The starting design is a 122-residue nanobody (VHH) modelled against the PTS glucose transporter subunit IIA from Lactobacillus. Every structure and outcome here is a computed prediction, untested by experiment.

Target sequence: MMNLFKKLLNKSNSLDIKNNEIITPLAGKIVNLETVSDPLFAQQIMGKTIAIKTNKISDIVNAPITGKIKALYPTGHAFGIESDSGLEVLVHIGIDTVNAKGKGFKILEHNQGERVKAGTPMVKVDFGKLSKTYDMLVFVVITKNIASKVEFKSLTEVEDNQIISI

Starting nanobody: QVQLVESGGGSAQPGGSLRLSCAVSGSTSRVKVMGWFRQAPGKQRELVARITRLFDTTNYADSVKGRFTISRDNGWNTVYLQSNSLKPEDSAVYYCNVKVISGSGRTLYDYWGQGTQVTVSS

Co-folded model of the target and the binder:
Amino acid sequence: MMNLFKKLLNKSNSLDIKNNEIITPLAGKIVNLETVSDPLFAQQIMGKTIAIKTNKISDIVNAPITGKIKALYPTGHAFGIESDSGLEVLVHIGIDTVNAKGKGFKILEHNQGERVKAGTPMVKVDFGKLSKTYDMLVFVVITKNIASKVEFKSLTEVEDNQIISI
Amino acid sequence: QVQLVESGGGSAQPGGSLRLSCAVSGSTSRVKVMGWFRQAPGKQRELVARITRLFDTTNYADSVKGRFTISRDNGWNTVYLQSNSLKPEDSAVYYCNVKVISGSGRTLYDYWGQGTQVTVSS
Repeated sequence: MMNLFKKLLNKSNSLDIKNNEIITPLAGKIVNLETVSDPLFAQQIMGKTIAIKTNKISDIVNAPITGKIKALYPTGHAFGIESDSGLEVLVHIGIDTVNAKGKGFKILEHNQGERVKAGTPMVKVDFGKLSKTYDMLVFVVITKNIASKVEFKSLTEVEDNQIISI
Repeated sequence: QVQLVESGGGSAQPGGSLRLSCAVSGSTSRVKVMGWFRQAPGKQRELVARITRLFDTTNYADSVKGRFTISRDNGWNTVYLQSNSLKPEDSAVYYCNVKVISGSGRTLYDYWGQGTQVTVSS
């Protein structure tokens, strides 16, 4: 466990991610928001949104930008990071997964207010177990944008640590 | 369902301040978004500020950024708009808005207050 986390952290530290670039928090297929049942996400109420579906039974959800952890739910189902330039990105794991009360989520040694780099492992997720009860789409939301107006690329699939912003 | 009561409107001098409040009564457990809109004569209603329950995510119209602050109480029963450095172009009827998720979770319903007038003299 410790060796795997350290290995993943070392990999994330070698990434050449520019300020205000957003990377995907996990690999998967991009899902059309029109098919999403939760209207807060489907209508992009909180900002520009993409939804990612993994085919993995278990995976680690990574930090999408470099910055300070502005919010980290104790249940592990959601976290938000704010960059030095004020770009804020929320990752929300599943629909209604606050109701899992932390089951199926393991926060990887982080605290609110801590600074992380893009690609830093944040939460280990048991998608296999959770998907029996919940729709396990992973949402990436630009909740606060910057003057240059960061946008998501038009993609159908994403790979580990792939840049998803333009 | 929910009922909205606005207060705090009135007149101000340029550069002045007003604090708007909106009390939300009824069951607030499904309130997901609270906000303020405004409508000046001859113009369309526009978003001023909103706050989303998930992480207290706030959004502001460009015309009010740095001057207006949206906030809420801990119970999500009241939303406030602190309106500083007021300008004549801020004159409008201000409406409280809340979005409530349906029992099925598939629909957001909008509820609106009756509006409160803000007038900034020129």

Residues are numbered sequentially along each chain, not by an antibody scheme. In the binder's CDR2, Phe55 lies against target Ala71, Tyr73, Ala78, Phe79 and Leu90. Its neighbour Leu54 meets target Met46 and His92, and hydrogen-bonds through its backbone to Tyr73. Binder Thr52 and Thr57 rest on target Met46 and Thr143 respectively, and binder Arg50 hydrogen-bonds to the target backbone at Ile45.

The other loops sit around a short target helix. Lys32 of CDR1 touches target Leu40, while Lys99, Ile101 and Leu108 of CDR3 together cover target Pro39, Leu40 and Ile45.

## Variant 1: p.Lys99Arg

The change p.Lys99Arg in CDR3 reduces predicted binding. The lysine lies against target Ile45, whereas the arginine variant cannot be placed with confidence. A broad guanidinium group may fit poorly beside that nonpolar side chain. The starting design remains the current lead.

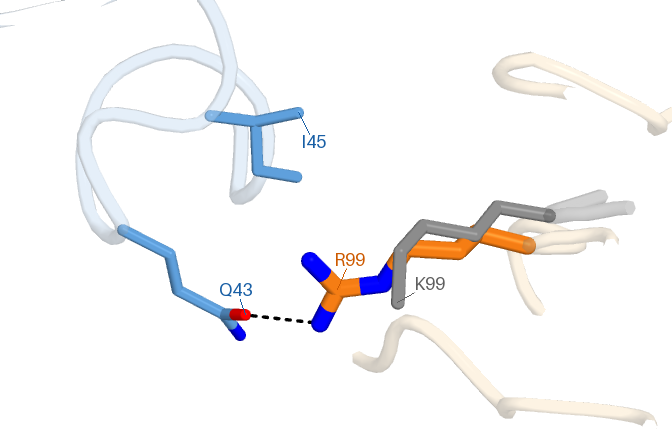
Binder change p.Lys99Arg near target Gln43 and Ile45, with the old side chain gray, the new one orange and target residues blue. Dashes in these pictures mark polar contacts in a single prediction; some don't hold up in repeat predictions, and the text doesn't count them.

## Variant 2: p.Gly105Ser

With p.Gly105Ser in CDR3, predicted binding is essentially unchanged. The glycine grazes target Ser37, Asp38 and Pro39, and the serine makes no consistent contact. Binder Arg106 gains a salt bridge to target Asp96 without evident net benefit, so glycine stays.

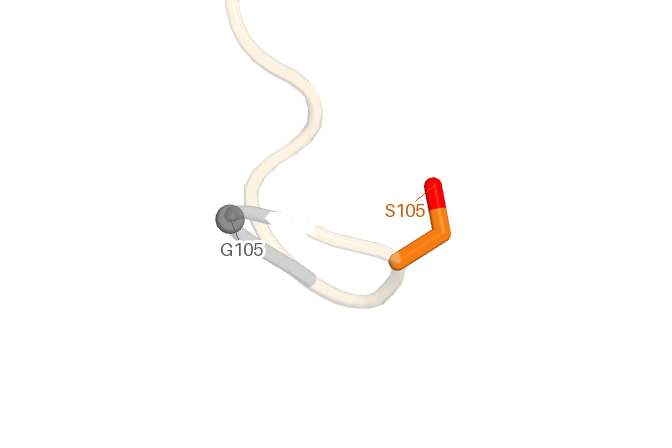
The p.Gly105Ser site, with the old binder superimposed on the new pose and no target residue near enough to draw.

## Variant 3: p.Val33Phe

Predicted binding is reduced by p.Val33Phe in CDR1. The valine only brushes target Leu40 and Ile45, and the phenylalanine variant has no reliable binding position. There may be too little room for a ring, and the change is dropped.

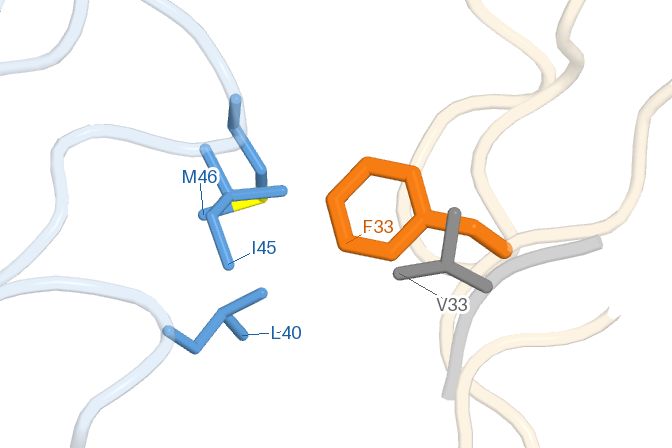
Binder change p.Val33Phe beside target Leu40, Ile45 and Met46.

## Variant 4: p.Phe55Arg

In CDR2, p.Phe55Arg reduces predicted binding. The phenylalanine occupies the largely hydrophobic target patch around Tyr73, Ala78 and Leu90, but with arginine the nanobody's placement becomes uncertain. Burying a charge there is probably costly, and the current lead stands.

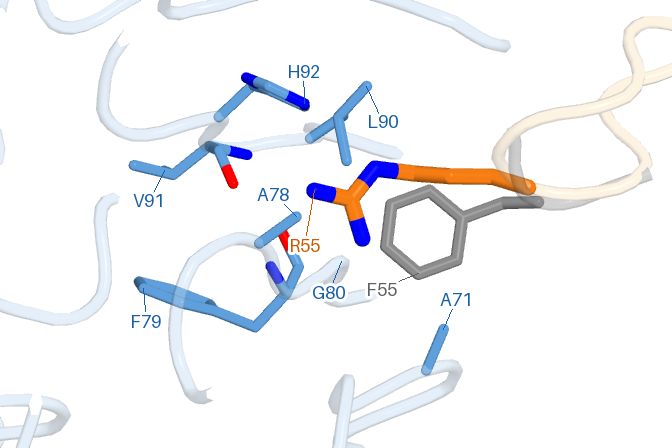
The p.Phe55Arg variant superimposed on the earlier pose, among target residues including Ala71, Ala78, Phe79, Leu90 and His92.

## Variant 5: p.Ile101Leu

The CDR3 change p.Ile101Leu gives reduced predicted binding and is not kept. The isoleucine rests on target Pro39, while the leucine variant yields no trustworthy pose to inspect. Because these residues are isomers, the position of the branch may matter.

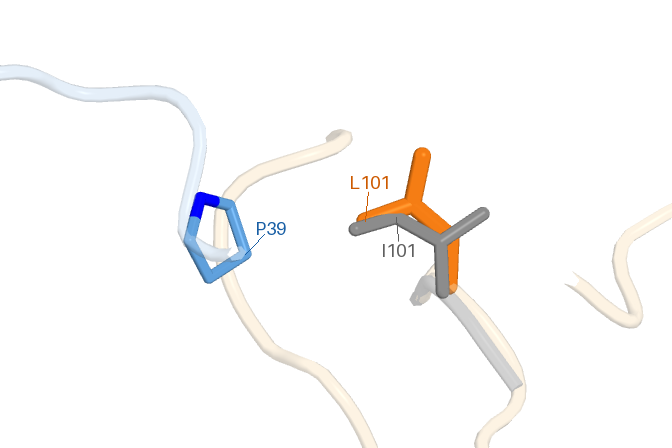
Binder change p.Ile101Leu next to target Pro39.

## Variant 6: p.Thr57Ile

With p.Thr57Ile in CDR2, predicted binding is greatly improved. The threonine touches target Thr143; isoleucine keeps that contact and also reaches target Met46, although binder Leu108 loses its contact with target Ile45. Isoleucine retains the β-branch while replacing the hydroxyl with a larger nonpolar group, which plausibly suits the methionine. This variant becomes the current lead.

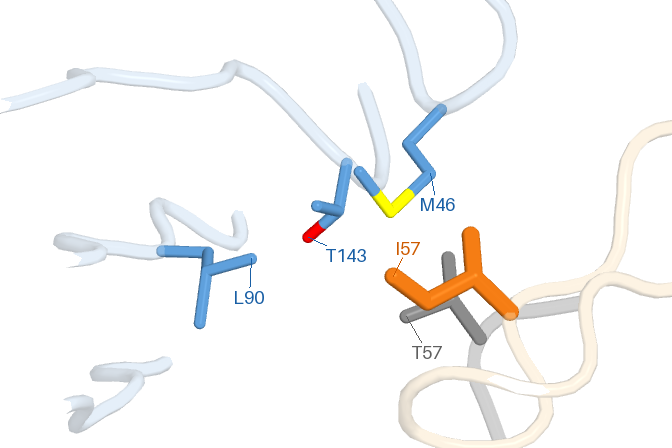
Binder change p.Thr57Ile with target Met46, Leu90 and Thr143.

## Variant 7: p.Leu108Phe

Adding p.Leu108Phe in CDR3 improves predicted binding. The leucine covers target Pro39 and Leu40, and phenylalanine extends to Ile45 as well, suggesting that a broad ring spans this hydrophobic surface better. Elsewhere, target Leu40 trades its contact with binder Lys32 for one with Leu54, and binder Arg106 meets target Ser37. The current lead is now p.Thr57Ile + p.Leu108Phe.

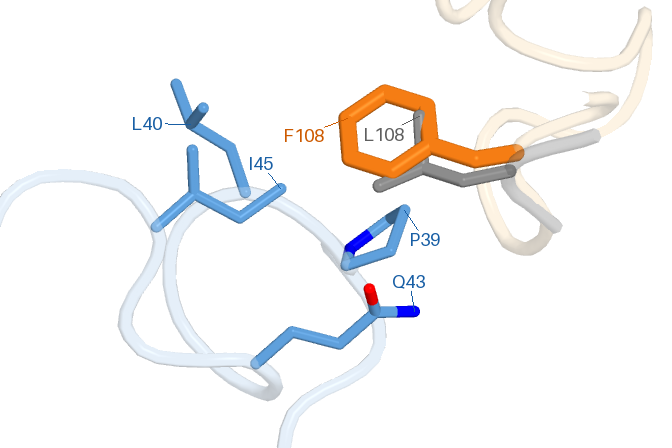
Binder change p.Leu108Phe beside target Pro39, Leu40, Gln43 and Ile45.

## Variant 8: p.Ile57Phe

Predicted binding is sharply reduced by p.Ile57Phe. Both side chains contact target Met46 and Thr143. Binder Phe55 picks up target His92 and binder Arg106 leaves target Ser37, but these shifts hardly explain so large a loss. The ring may be too bulky, and isoleucine stays.

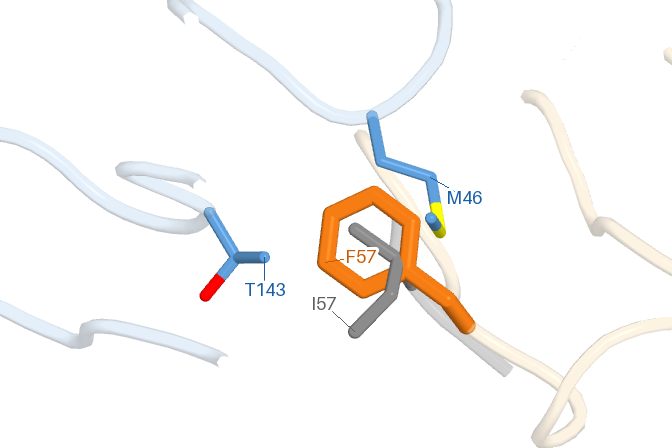
Binder change p.Ile57Phe with target Met46 and Thr143.

## Variant 9: p.Lys99Arg revisited

Made on the current lead, p.Lys99Arg greatly reduces predicted binding. Lysine's packing against target Ile45 gives way to a hydrogen bond from arginine to target Gln43. A hydrogen bond must compete with water and may not repay the lost packing. Lysine is retained, having fared better in both backgrounds.

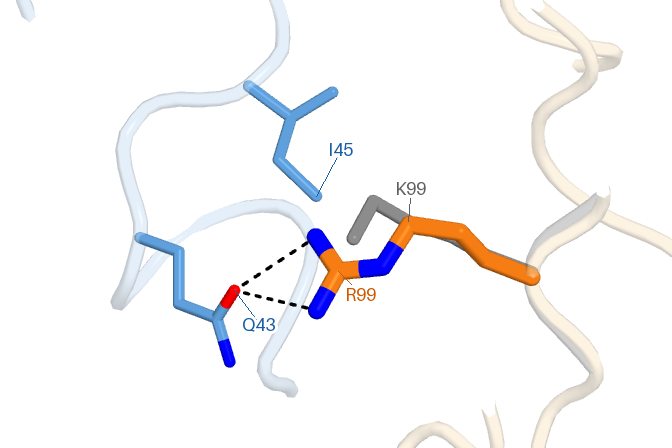
Binder change p.Lys99Arg alongside target Gln43 and Ile45.

## Variant 10: p.Ile57Leu

The change p.Ile57Leu reduces predicted binding and is set aside. Leucine meets target Met46 and Thr143 just as isoleucine does, so the contacts offer no explanation. Taken with threonine and phenylalanine, the result suggests that this position prefers a side chain both nonpolar and β-branched.

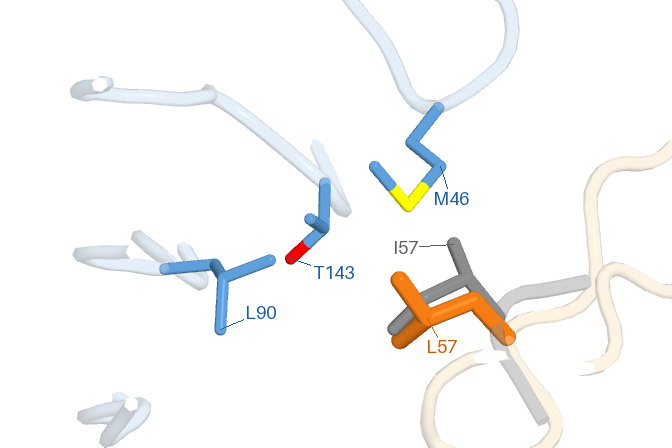
Binder change p.Ile57Leu near target Met46, Leu90 and Thr143.

## Variant 11: p.Gly105Ser revisited

On the current lead, p.Gly105Ser reduces predicted binding. Serine again gives up glycine's light touch on target Ser37 through Pro39. Binder Phe108 gains target Gln43, but binder Lys99 loses target Ile45, perhaps because the loop settles differently without glycine. A change that is neutral in one background can thus cost something in another, and glycine stays.

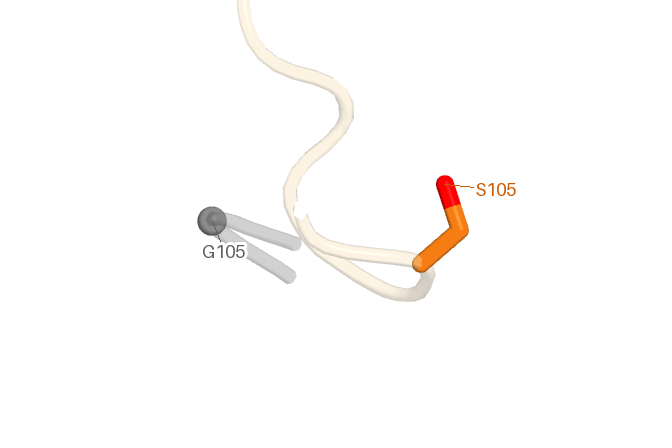
The p.Gly105Ser site, with the old binder overlaid on the new pose and no target residue within drawing range.

## Variant 12: p.Leu54Tyr

With p.Leu54Tyr in CDR2, predicted binding is strongly reduced. The leucine sits against target Leu40, Met46 and His92. Tyrosine lies against target Tyr73, Ala78, Leu90 and His92, hydrogen-bonding to the last. It may fare poorly because it abandons Leu40 and Met46 for a patch that binder Phe55 already serves. The current lead keeps leucine.

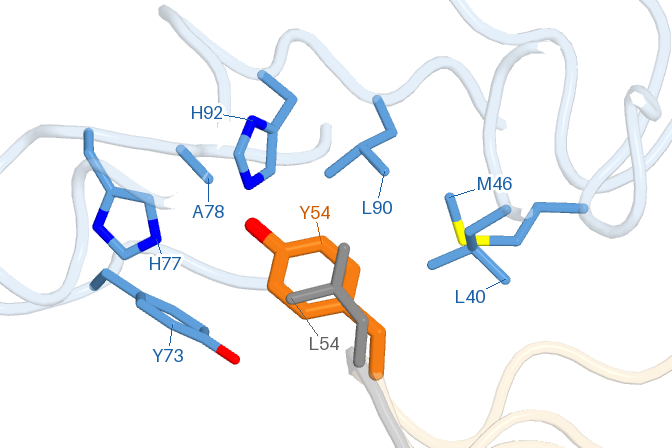
Binder change p.Leu54Tyr among target Leu40, Met46, Tyr73, His77, Ala78, Leu90 and His92.

## Variant 13: p.Val33Ile

In CDR1, p.Val33Ile greatly reduces predicted binding and is discarded. In the current lead the valine rests against target Ile45, as does the new isoleucine, which leaves the loss unexplained. Since phenylalanine also fares worse than valine, space here may be tight.

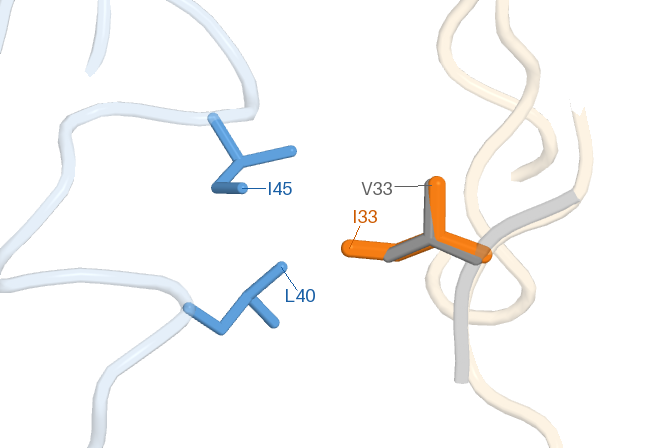
Binder change p.Val33Ile next to target Leu40 and Ile45.

## Variant 14: p.Phe55Tyr

Predicted binding is improved by p.Phe55Tyr in CDR2. The phenylalanine contacts target Ala71, Tyr73, Ala78 and Leu90. Tyrosine leaves the alanines, keeps Tyr73 and Leu90, lies against His92 and hydrogen-bonds to both His77 and His92. It probably succeeds by offering these target histidines a polar partner while remaining an uncharged ring.

Nearby, binder Thr52 gains target Leu40 and binder Leu54 loses target Met46. The change joins the current lead.

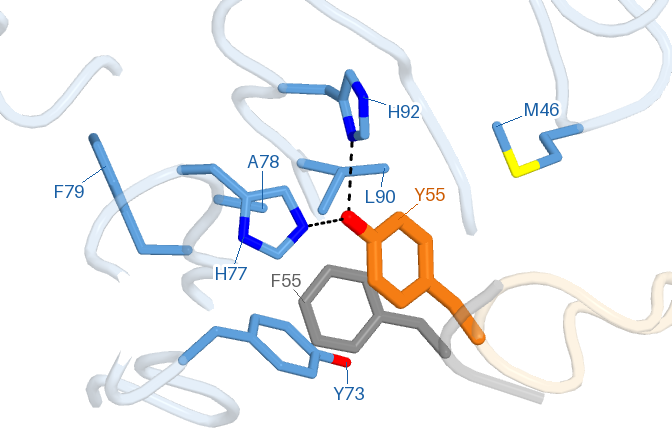
Binder change p.Phe55Tyr among target residues including Tyr73, His77, Leu90 and His92.

## Variant 15: p.Phe108Glu

The CDR3 change p.Phe108Glu sharply reduces predicted binding. The ring's cover of target Pro39, Leu40 and Ile45 is replaced by a hydrogen bond to Gln43. Binder Arg50 and Thr52 also lose target Ile45 and Leu40 respectively, and framework Asp62 loses its salt bridge to target Lys149.

Binder Leu54 and Tyr55 gain target Met46 and Ala78 respectively, and binder Arg106 forms a salt bridge with target Asp96, but these do not compensate. A carboxylate seems ill suited to this nonpolar surface, and phenylalanine stays.

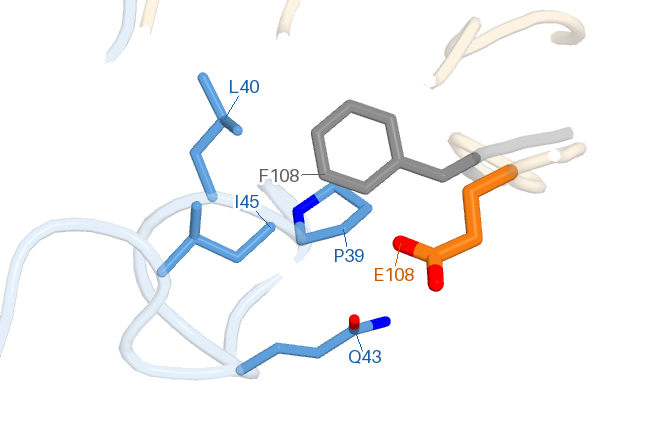
Binder change p.Phe108Glu beside target Pro39, Leu40, Gln43 and Ile45.

## What the predictions favor

The best design is p.Phe55Tyr + p.Thr57Ile + p.Leu108Phe. Its predicted binding is greatly improved over the start, and its interface is modelled with confidence.

Final nanobody: QVQLVESGGGSAQPGGSLRLSCAVSGSTSRVKVMGWFRQAPGKQRELVARITRLYDITNYADSVKGRFTISRDNGWNTVYLQSNSLKPEDSAVYYCNVKVISGSGRTFYDYWGQGTQVTVSS

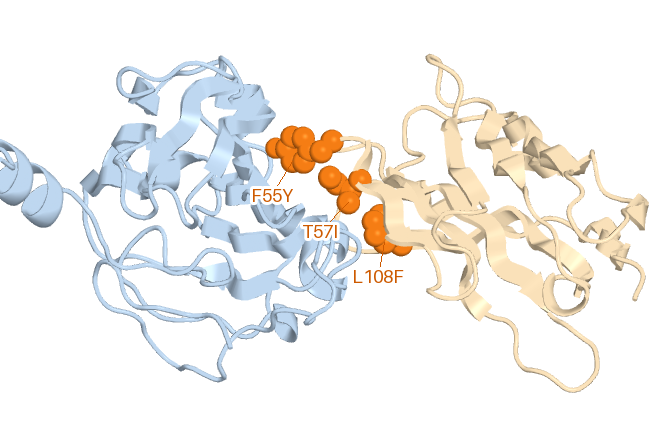
The whole final complex, with the target pale blue, the binder pale orange and side chains that differ from the start as orange spheres.

The predictions favor closely fitted hydrophobic contacts from CDR2 and CDR3. Binder position 55 does best with tyrosine, whose ring meets target Tyr73 and Leu90 and whose hydroxyl can reach target His77 and His92. Position 57 favors nonpolar, β-branched isoleucine against target Met46 and Thr143, and position 108 favors an aromatic ring across target Pro39, Leu40 and Ile45. Around these, no replacement tried improves on binder Val33, Leu54, Lys99, Ile101 or Gly105.

The predictions disfavor arginine at binder positions 55 and 99, glutamate at 108, extra bulk at 33, phenylalanine at 57, and leucine in place of isoleucine at 57 or 101. New hydrogen bonds appear to help when the side chain stays on its hydrophobic patch, as at 55, and not when it gives up that packing, as at 54, 99 and 108.